The target is the putative ABC transporter ATP-binding protein YbbL from Crateriforma.

Target sequence: MTELIARKLRHVAPDTNRVLLDDLEIQVSGSDRIGLAGPSGSGKSTLLRSLAFLECRTTGSIDLDGTRIQQGDVPRYRRDVAYLAQRPGFVAGTVEDNLRLPFQFHATSQDHSANPEFDRSAAVDRLKAFGRSDAFLDQDVATLSGGERQIASLIRSMLINPRILLLDEPTSALDADATAVVENVMQDWLQASGDRAWVWISHDANQLNRIANRTWTMNEGKLR

Starting nanobody, numbered sequentially along the chain: QVQLQESGGGLVQPGGSLRLSCAASGSISAFDELGWYRQPPGKQREWVATIDTNGGTGYADSVKGRFAISRDNAKNTVYLQMNDLKPEDTAVYYCNAEGSWGSSWGQGTQVTVSS

Folding the sequences together gives this model.
């Protein structure tokens, strides 16, 4: 049973000394569809990056399934808890080159249970679910639109079979039709296992109403 | 596939300085955090410093004020400036890159601080 508990998360922005996370207590459980709302600069992205151990200045603790996550556990933890940035990063090369990246790294200190090899047929199946042909795999990432980058990043993370997706405005560069496709694919993904959950940042209140069964509102480093 | 290679290690007297470099075979912009770790003789690998995509930095207490991490995205290189070196800083130093999809480690460079 999936349960992520973060305690006393605190983050102070170094350039402004503003408290972006003010001793937060949060819980994400299997089947949660959490919508995260709040004004720009309120700490939403900092919270997601902190939950993925991608914010070195955040203090506090994270337990996954009752186990306190230490620095040596983080590579295995990130196979279960995946963060998708609004502007995802890519290495030079094709879309396929970038989908292969998670499968080319090894944990340095701990074993992991994730699939060790890239499955091209699974990648093609994901592409088709998003309405994309397998020709997309051969496309150079330098030529991708912002929306295509978001779709490629979603597929990349889904291929590692995470349990929790931390989504930072994952459809912001998509039109309404493509957004609806992503929402349907993501709901199917979540419904396929009671162990899956998301935290989904969106500025679109109508989208949050469609995709969330719980809502967190961030204001000045605090959640409601 | 993304490979990291450290350089700039060596022998230095206490109080001296070294600058370590870590060259990546691919874009470091694909990673969410970059860092340095070290393994002192007979001890476990320990965290030294990290830098995120926004330029935010973190340091272990033992190196605060003496070490500075930086990055040059155009050169795909991460640096560790080490000042006021002490014998306790003797270790193999490893470059690390962390992304939500995985991590990469260098092979290490030896730093020895000895009178």
């Amino acid at each position: 049973m999936t349960e992520l508990i973060a305690r006393k998360l605190r983050h102070v922005a170094p350039d402004t000394n503003r408290v972006l996370l003010d001793d937060l207590e949060i819980q994400v459980s299997g089947s949660d569809r959490i919508g995260l709302a709040g004004p720009s600069g309120s700490g939403k992205s900092t919270l997601l990056r902190s939950l993925a151990f991608l914010e070195c200045r955040t203090t506090g603790s994270i337990d996954l399934d009752g186990t306190r996550i230490q620095q040596g556990d983080v590579p295995r933890y990130r196979r279960d808890v995946a963060y998708l940035a609004q502007r995802p990063g890519f290495v030079a090369g094709t879309v396929e080159d970038n989908l292969r990246l998670p499968f080319q790294f090894h944990a340095t200190s701990q074993d992991h249970s994730a699939n060790p090899e890239f499955d091209r047929s699974a990648a093609v199946d994901r592409l088709k679910a998003f309405g994309r042909s397998d020709a997309f795999l051969d496309q150079d990432v330098a030529t991708l639109s912002g929306g295509e980058r978001q779709i490629a990043s979603l597929i990349r993370s889904m291929l590692i079979n995470p349990r929790i997706l931390l989504l930072d405005e994952p459809t912001s560069a998509l039109d309404a039709d493509a957004t609806a496709v992503v929402e349907n694919v993501m709901q199917d993904w979540l419904q396929a296992s009671g162990d899956r959950a998301w935290v989904w940042i969106s500025h679109d209140a109508n989208q949050l109403n469609r995709i969330a069964n719980r809502t967190w509102t961030m204001n000045e480093g605090k959640l409601r | 596939q993304v490979q990291l290679q450290e350089s700039g290690g060596g022998l230095v007297q206490p109080g001296g300085s070294l600058r370590l470099s870590c060259a990546a075979s691919g874009s470091i912009s694909a990673f969410d955090e970059l860092g340095w770790y070290r393994q002192p003789p007979g001890k476990q690998r320990e965290w030294v410093a990290t830098i995120d995509t926004n330029g935010g930095t973190g340091y272990a207490d033992s190196v605060k004020g003496r070490f500075a991490i930086s990055r040059d995205n155009a050169k795909n290189t991460v640096y560790l400036q080490m000042n006021d070196l002490k014998p306790e800083d003797t270790a193999v130093y490893y470059c690390n890159a962390e992304g939500s999809w995985g991590s990469s480690w260098g092979q290490g460079t030896q730093v020895t601080v000895s009178s």

All structures and binding effects here come from computation, with none measured in the lab.

## Variant 1: Gly102 to alanine

Alanine in place of Gly102, in the nanobody's CDR3, leaves predicted binding about where it was. The starting design has no reliable binding pose, so there are no old contacts to compare. The new methyl group rests against the target's Phe105, but that small contact brings no clear benefit, and the start remains the baseline.

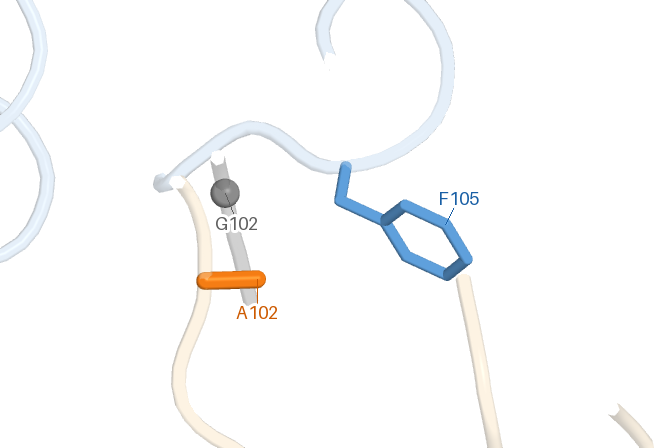
Alanine in place of Gly102 beside target Phe105, with the old side chain gray, the new one orange and target residues blue. These views use one predicted model apiece and draw its polar contacts as dashes; the text counts only contacts that most of the models share.

## Variant 2: Gly99 to aspartate

With aspartate in place of Gly99, also in CDR3, the nanobody underperforms the baseline in silico. The mutation adds a negative charge and restricts the backbone, but neither design docks convincingly enough for contacts to explain the loss. It is dropped.

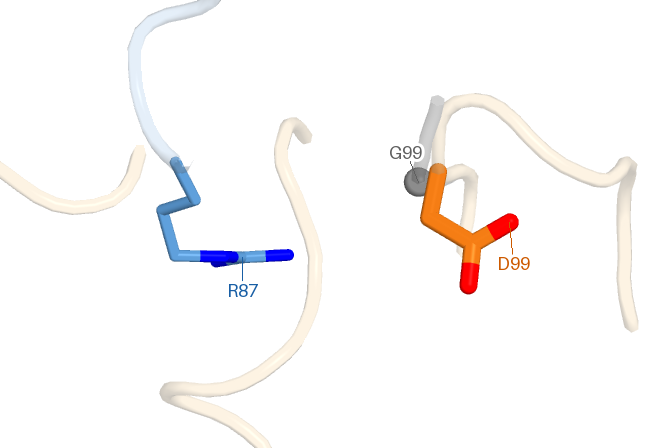
Aspartate in place of Gly99 with target Arg87, the old binder overlaid on the new pose.

## Variant 3: Asp52 to tyrosine

Tyrosine in place of Asp52, in CDR2, is predicted to diminish binding. A short acid becomes a bulky aromatic, but the pose is uncertain before and after, so the cause stays open. Asp52 stays.

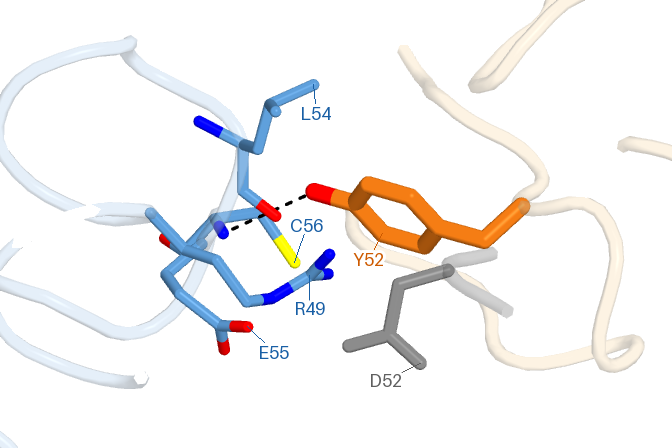
Tyrosine in place of Asp52, with target Arg49, Leu54, Glu55 and Cys56.

## Variant 4: Gly99 to tryptophan

Tryptophan in place of Gly99 performs on a par with the baseline in silico. Offering a large ring at this CDR3 position still yields no trustworthy pose, and the mutation is not kept.

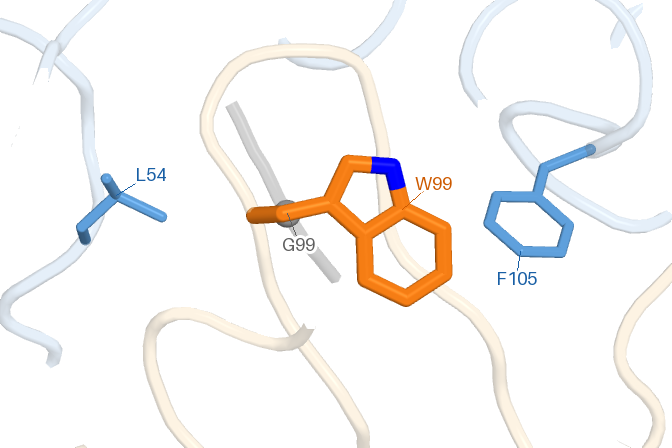
Tryptophan in place of Gly99, with target Leu54 and Phe105.

## Variant 5: Thr50 to valine

Valine in place of Thr50, in CDR2, outperforms the starting design in silico. The nanobody now settles into a credible pose, with Val50 against the target's Cys56. Valine is nearly the same shape as threonine but carries a methyl instead of the hydroxyl, which suggests that this spot prefers a nonpolar surface. This variant becomes the baseline.

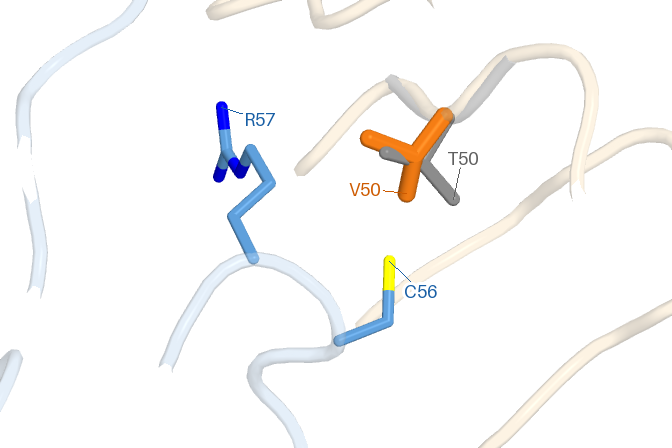
Valine in place of Thr50 with target Cys56 and Arg57, the old binder overlaid on the new pose.

## Variant 6: Gly58 to tyrosine

Putting tyrosine in place of Gly58, in CDR2, is predicted to diminish binding. The glycine just grazes the target's loop residues Pro14 and Arg57, whereas with tyrosine the pose is no longer dependable. There may be too little room for a ring here. The baseline keeps its glycine.

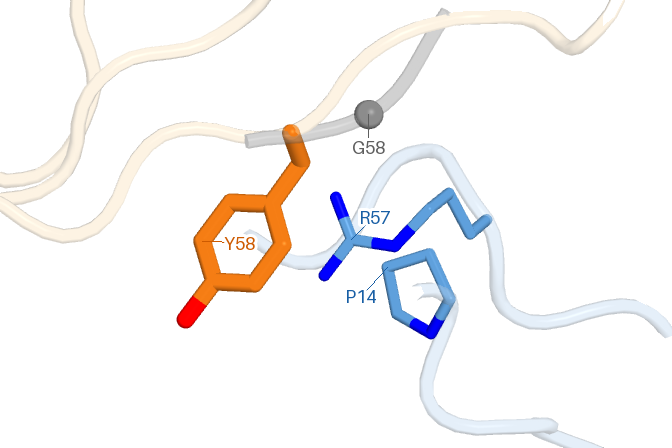
Tyrosine in place of Gly58, with target Pro14 and Arg57.

## Variant 7: Gly99 to valine

Valine in place of Gly99 is predicted to boost binding. In the baseline, the glycine backbone hydrogen-bonds to the target's Arg78. Valine gives up that bond and only brushes Arg78 and Leu54. Elsewhere, the nanobody's Trp101 gains contact with target Arg156, while its Asp32 loses its packing against target Leu54.

Since valine touches so little, it may help by stiffening CDR3 and adjusting how Trp101 sits. Aspartate and tryptophan were tried here without Val50, so they make an imperfect comparison. Val99 joins Val50 in the baseline.

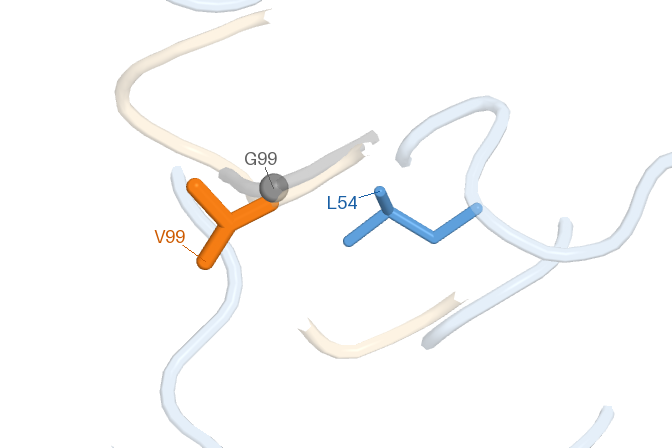
Valine in place of Gly99, with target Leu54.

## Variant 8: Trp101 to leucine

Leucine in place of Trp101, in CDR3, underperforms in silico. The tryptophan lies against the target's Leu101, Pro102, Phe105 and Arg156. With leucine the nanobody docks differently, and the side chain meets Ala82, Pro102, Ser157 and Ile160 on the target. Hydrophobicity alone seems insufficient, and the broad, flat indole may be what holds the original arrangement. Trp101 is retained.

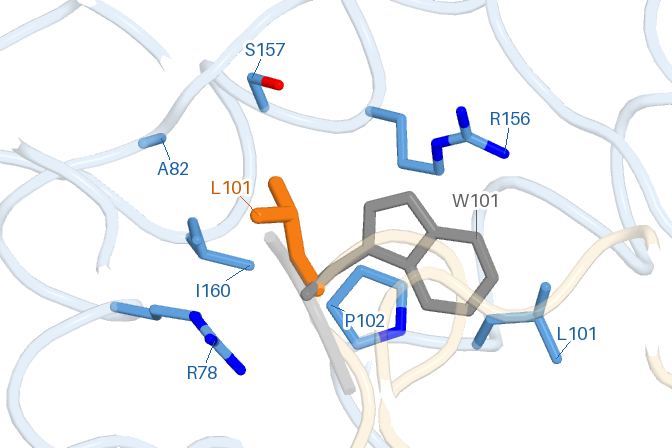
Leucine in place of Trp101, with target residues including Ala82, Leu101, Pro102, Arg156 and Ile160.

## Variant 9: Ser100 to asparagine

With asparagine in place of Ser100, in CDR3, predicted binding diminishes. Serine rests on the target's Tyr83, a strand residue, and hydrogen-bonds to its backbone. Asparagine keeps both interactions, adds a hydrogen bond to the backbone of target Arg78, and packs against Arg78 and Ala82. The nanobody's Val99 also gains a backbone hydrogen bond to Arg78.

These contacts do not explain the loss, a reminder that extra interactions need not improve a design. Ser100 stays.

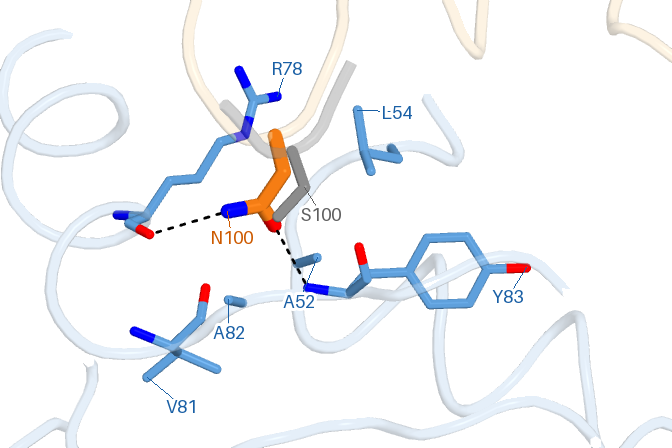
Asparagine in place of Ser100, with target residues including Arg78, Ala82 and Tyr83.

## Variant 10: Ser27 to phenylalanine

Phenylalanine in place of Ser27, in CDR1, makes little difference in silico. Serine already contacts the target's Val91, and the ring extends that contact to Ala92. The position appears to tolerate bulk without rewarding it, so the baseline is unchanged.

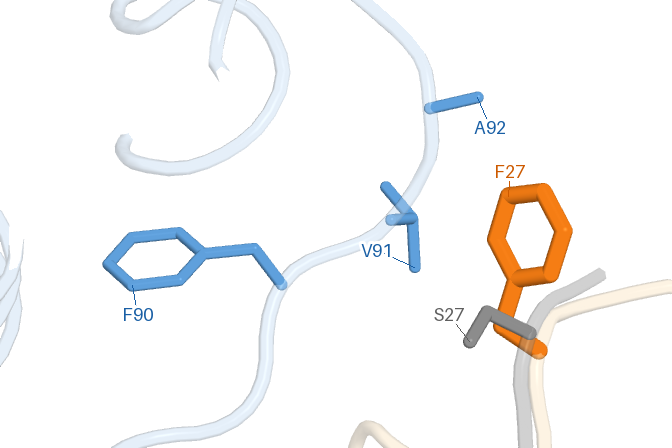
Phenylalanine in place of Ser27, with target Phe90, Val91 and Ala92.

## Variant 11: Trp101 to arginine

Arginine in place of Trp101 underperforms the baseline by a wide margin in silico. The pose changes, and the indole's contacts with target Leu101, Pro102, Phe105 and Arg156 give way to contacts with Ala82 and Ile160. A positive charge probably suits this largely nonpolar patch poorly, especially beside Arg156, which could explain why arginine costs more than leucine. The mutation is discarded.

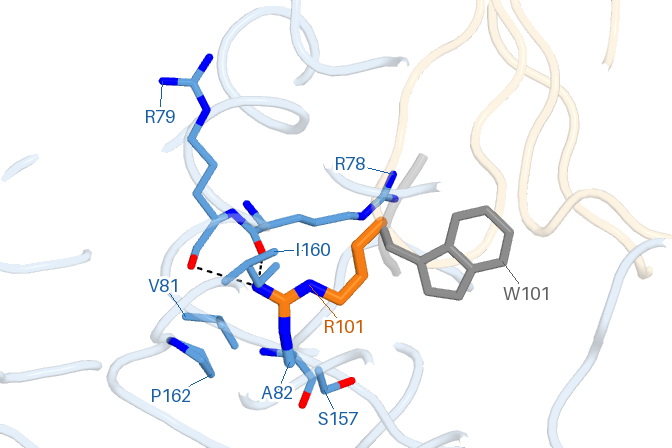
Arginine in place of Trp101, with target residues including Arg78, Ala82 and Ile160.

## Variant 12: Ala30 to asparagine

Asparagine in place of Ala30, in CDR1, is predicted to diminish binding sharply. Alanine's methyl sits against the target's Phe90, while the variant has no well-defined pose. A likely reason is that the polar amide would have to shed water against a greasy surface that offers little in return. Asparagine is not carried forward.

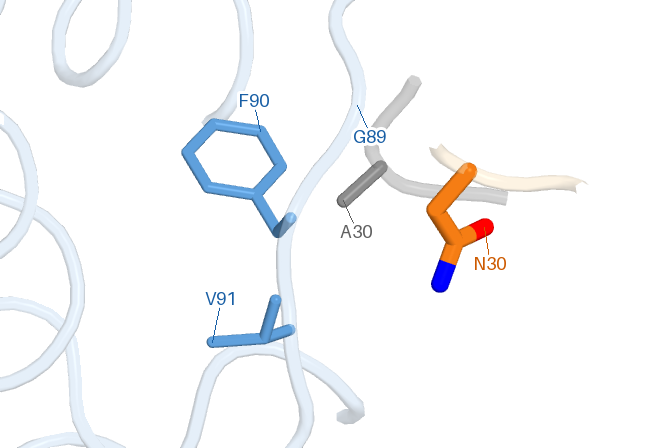
Asparagine in place of Ala30, with target Gly89, Phe90 and Val91.

## Variant 13: Asp32 to isoleucine

The variant with isoleucine in place of Asp32, also in CDR1, heavily underperforms in silico. Aspartate makes only glancing contact with the target's Leu54, Tyr83 and Ala85, yet replacing it leaves the docking uncertain. Such light contacts do not account for so large a loss; perhaps aspartate supports the loop's shape, or the branched side chain does not fit. Asp32 remains.

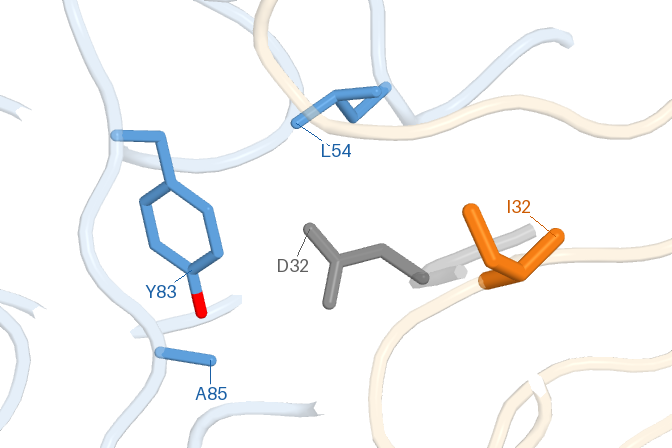
Isoleucine in place of Asp32 with target Leu54, Tyr83 and Ala85, the variant overlaid on the earlier pose.

## Variant 14: Ala30 to isoleucine

Isoleucine in place of Ala30 outperforms the baseline in silico. Where alanine reaches only the target's Phe90, isoleucine spans Gly89, Phe90 and Val91, and the nanobody's Asp32 recovers its packing against target Leu54. Together with the asparagine result, this suggests that the target loop rewards added bulk when it is nonpolar. Ile30 enters the baseline.

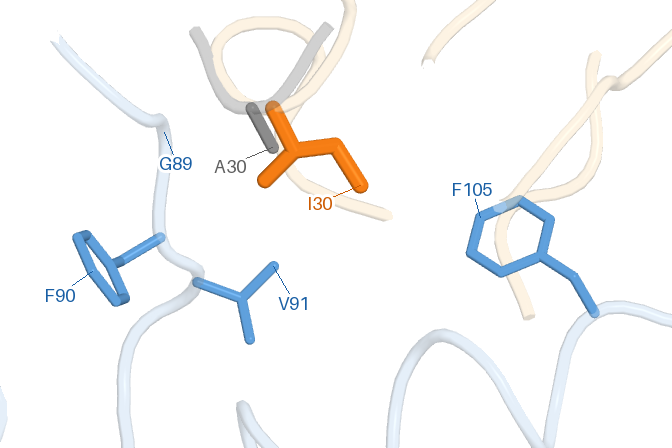
Isoleucine in place of Ala30, with target Gly89, Phe90, Val91 and Phe105.

## Variant 15: Ile30 to leucine

Leucine in place of Ile30 leaves predicted binding essentially unchanged. It keeps contact with the target's Phe90 and Val91 and trades Gly89 for Leu101. Size and hydrophobicity seem to matter more here than where the side chain branches. The baseline keeps Ile30.

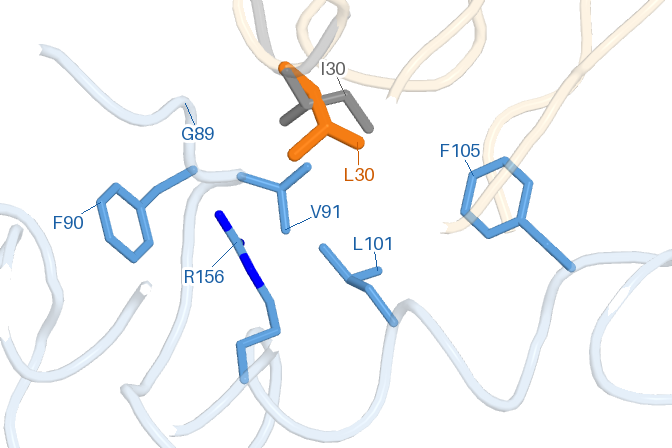
Leucine in place of Ile30, with target residues including Gly89, Phe90, Val91 and Leu101.

## What the predictions favor

The best design carries isoleucine in place of Ala30, valine in place of Thr50 and valine in place of Gly99. It far outperforms the start in silico, and its interface is modelled with confidence.

Final nanobody: QVQLQESGGGLVQPGGSLRLSCAASGSISIFDELGWYRQPPGKQREWVAVIDTNGGTGYADSVKGRFAISRDNAKNTVYLQMNDLKPEDTAVYYCNAEVSWGSSWGQGTQVTVSS

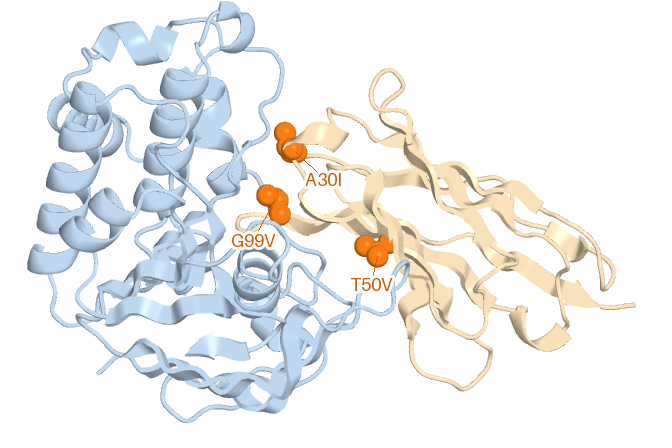
The whole final complex, with the target pale blue, the binder pale orange and side chains that differ from the start as orange spheres.

The predictions favor three hydrophobic anchors on the nanobody. Position 101 does best with tryptophan, which lies against the target's Leu101, Pro102, Phe105, Arg156 and Ile160. Position 30 suits isoleucine or leucine against target Phe90 and Val91, and position 50 suits valine against target Cys56. Valine at 99 also helps, probably indirectly.

Around these anchors, the nanobody's Ser100 hydrogen-bonds to the backbone of target Tyr83, and its Asp32 rests against target Leu54 and Tyr83; both are worth keeping. Other modelled contacts are untested by mutation: the nanobody's Glu98 forms a salt bridge with target Arg78, its Val2 and Phe31 meet target Phe105, and its Trp47 lies on target Cys56 and Arg57. Its Glu33 hydrogen-bonds to the Cys56 backbone, though close to the like charge of target Glu55.

The predictions argue most strongly against arginine at nanobody position 101, asparagine at 30 and isoleucine at 32. They also disfavor leucine at 101, asparagine at 100 and tyrosine at 58, as well as tyrosine at 52 and aspartate at 99 in the starting design.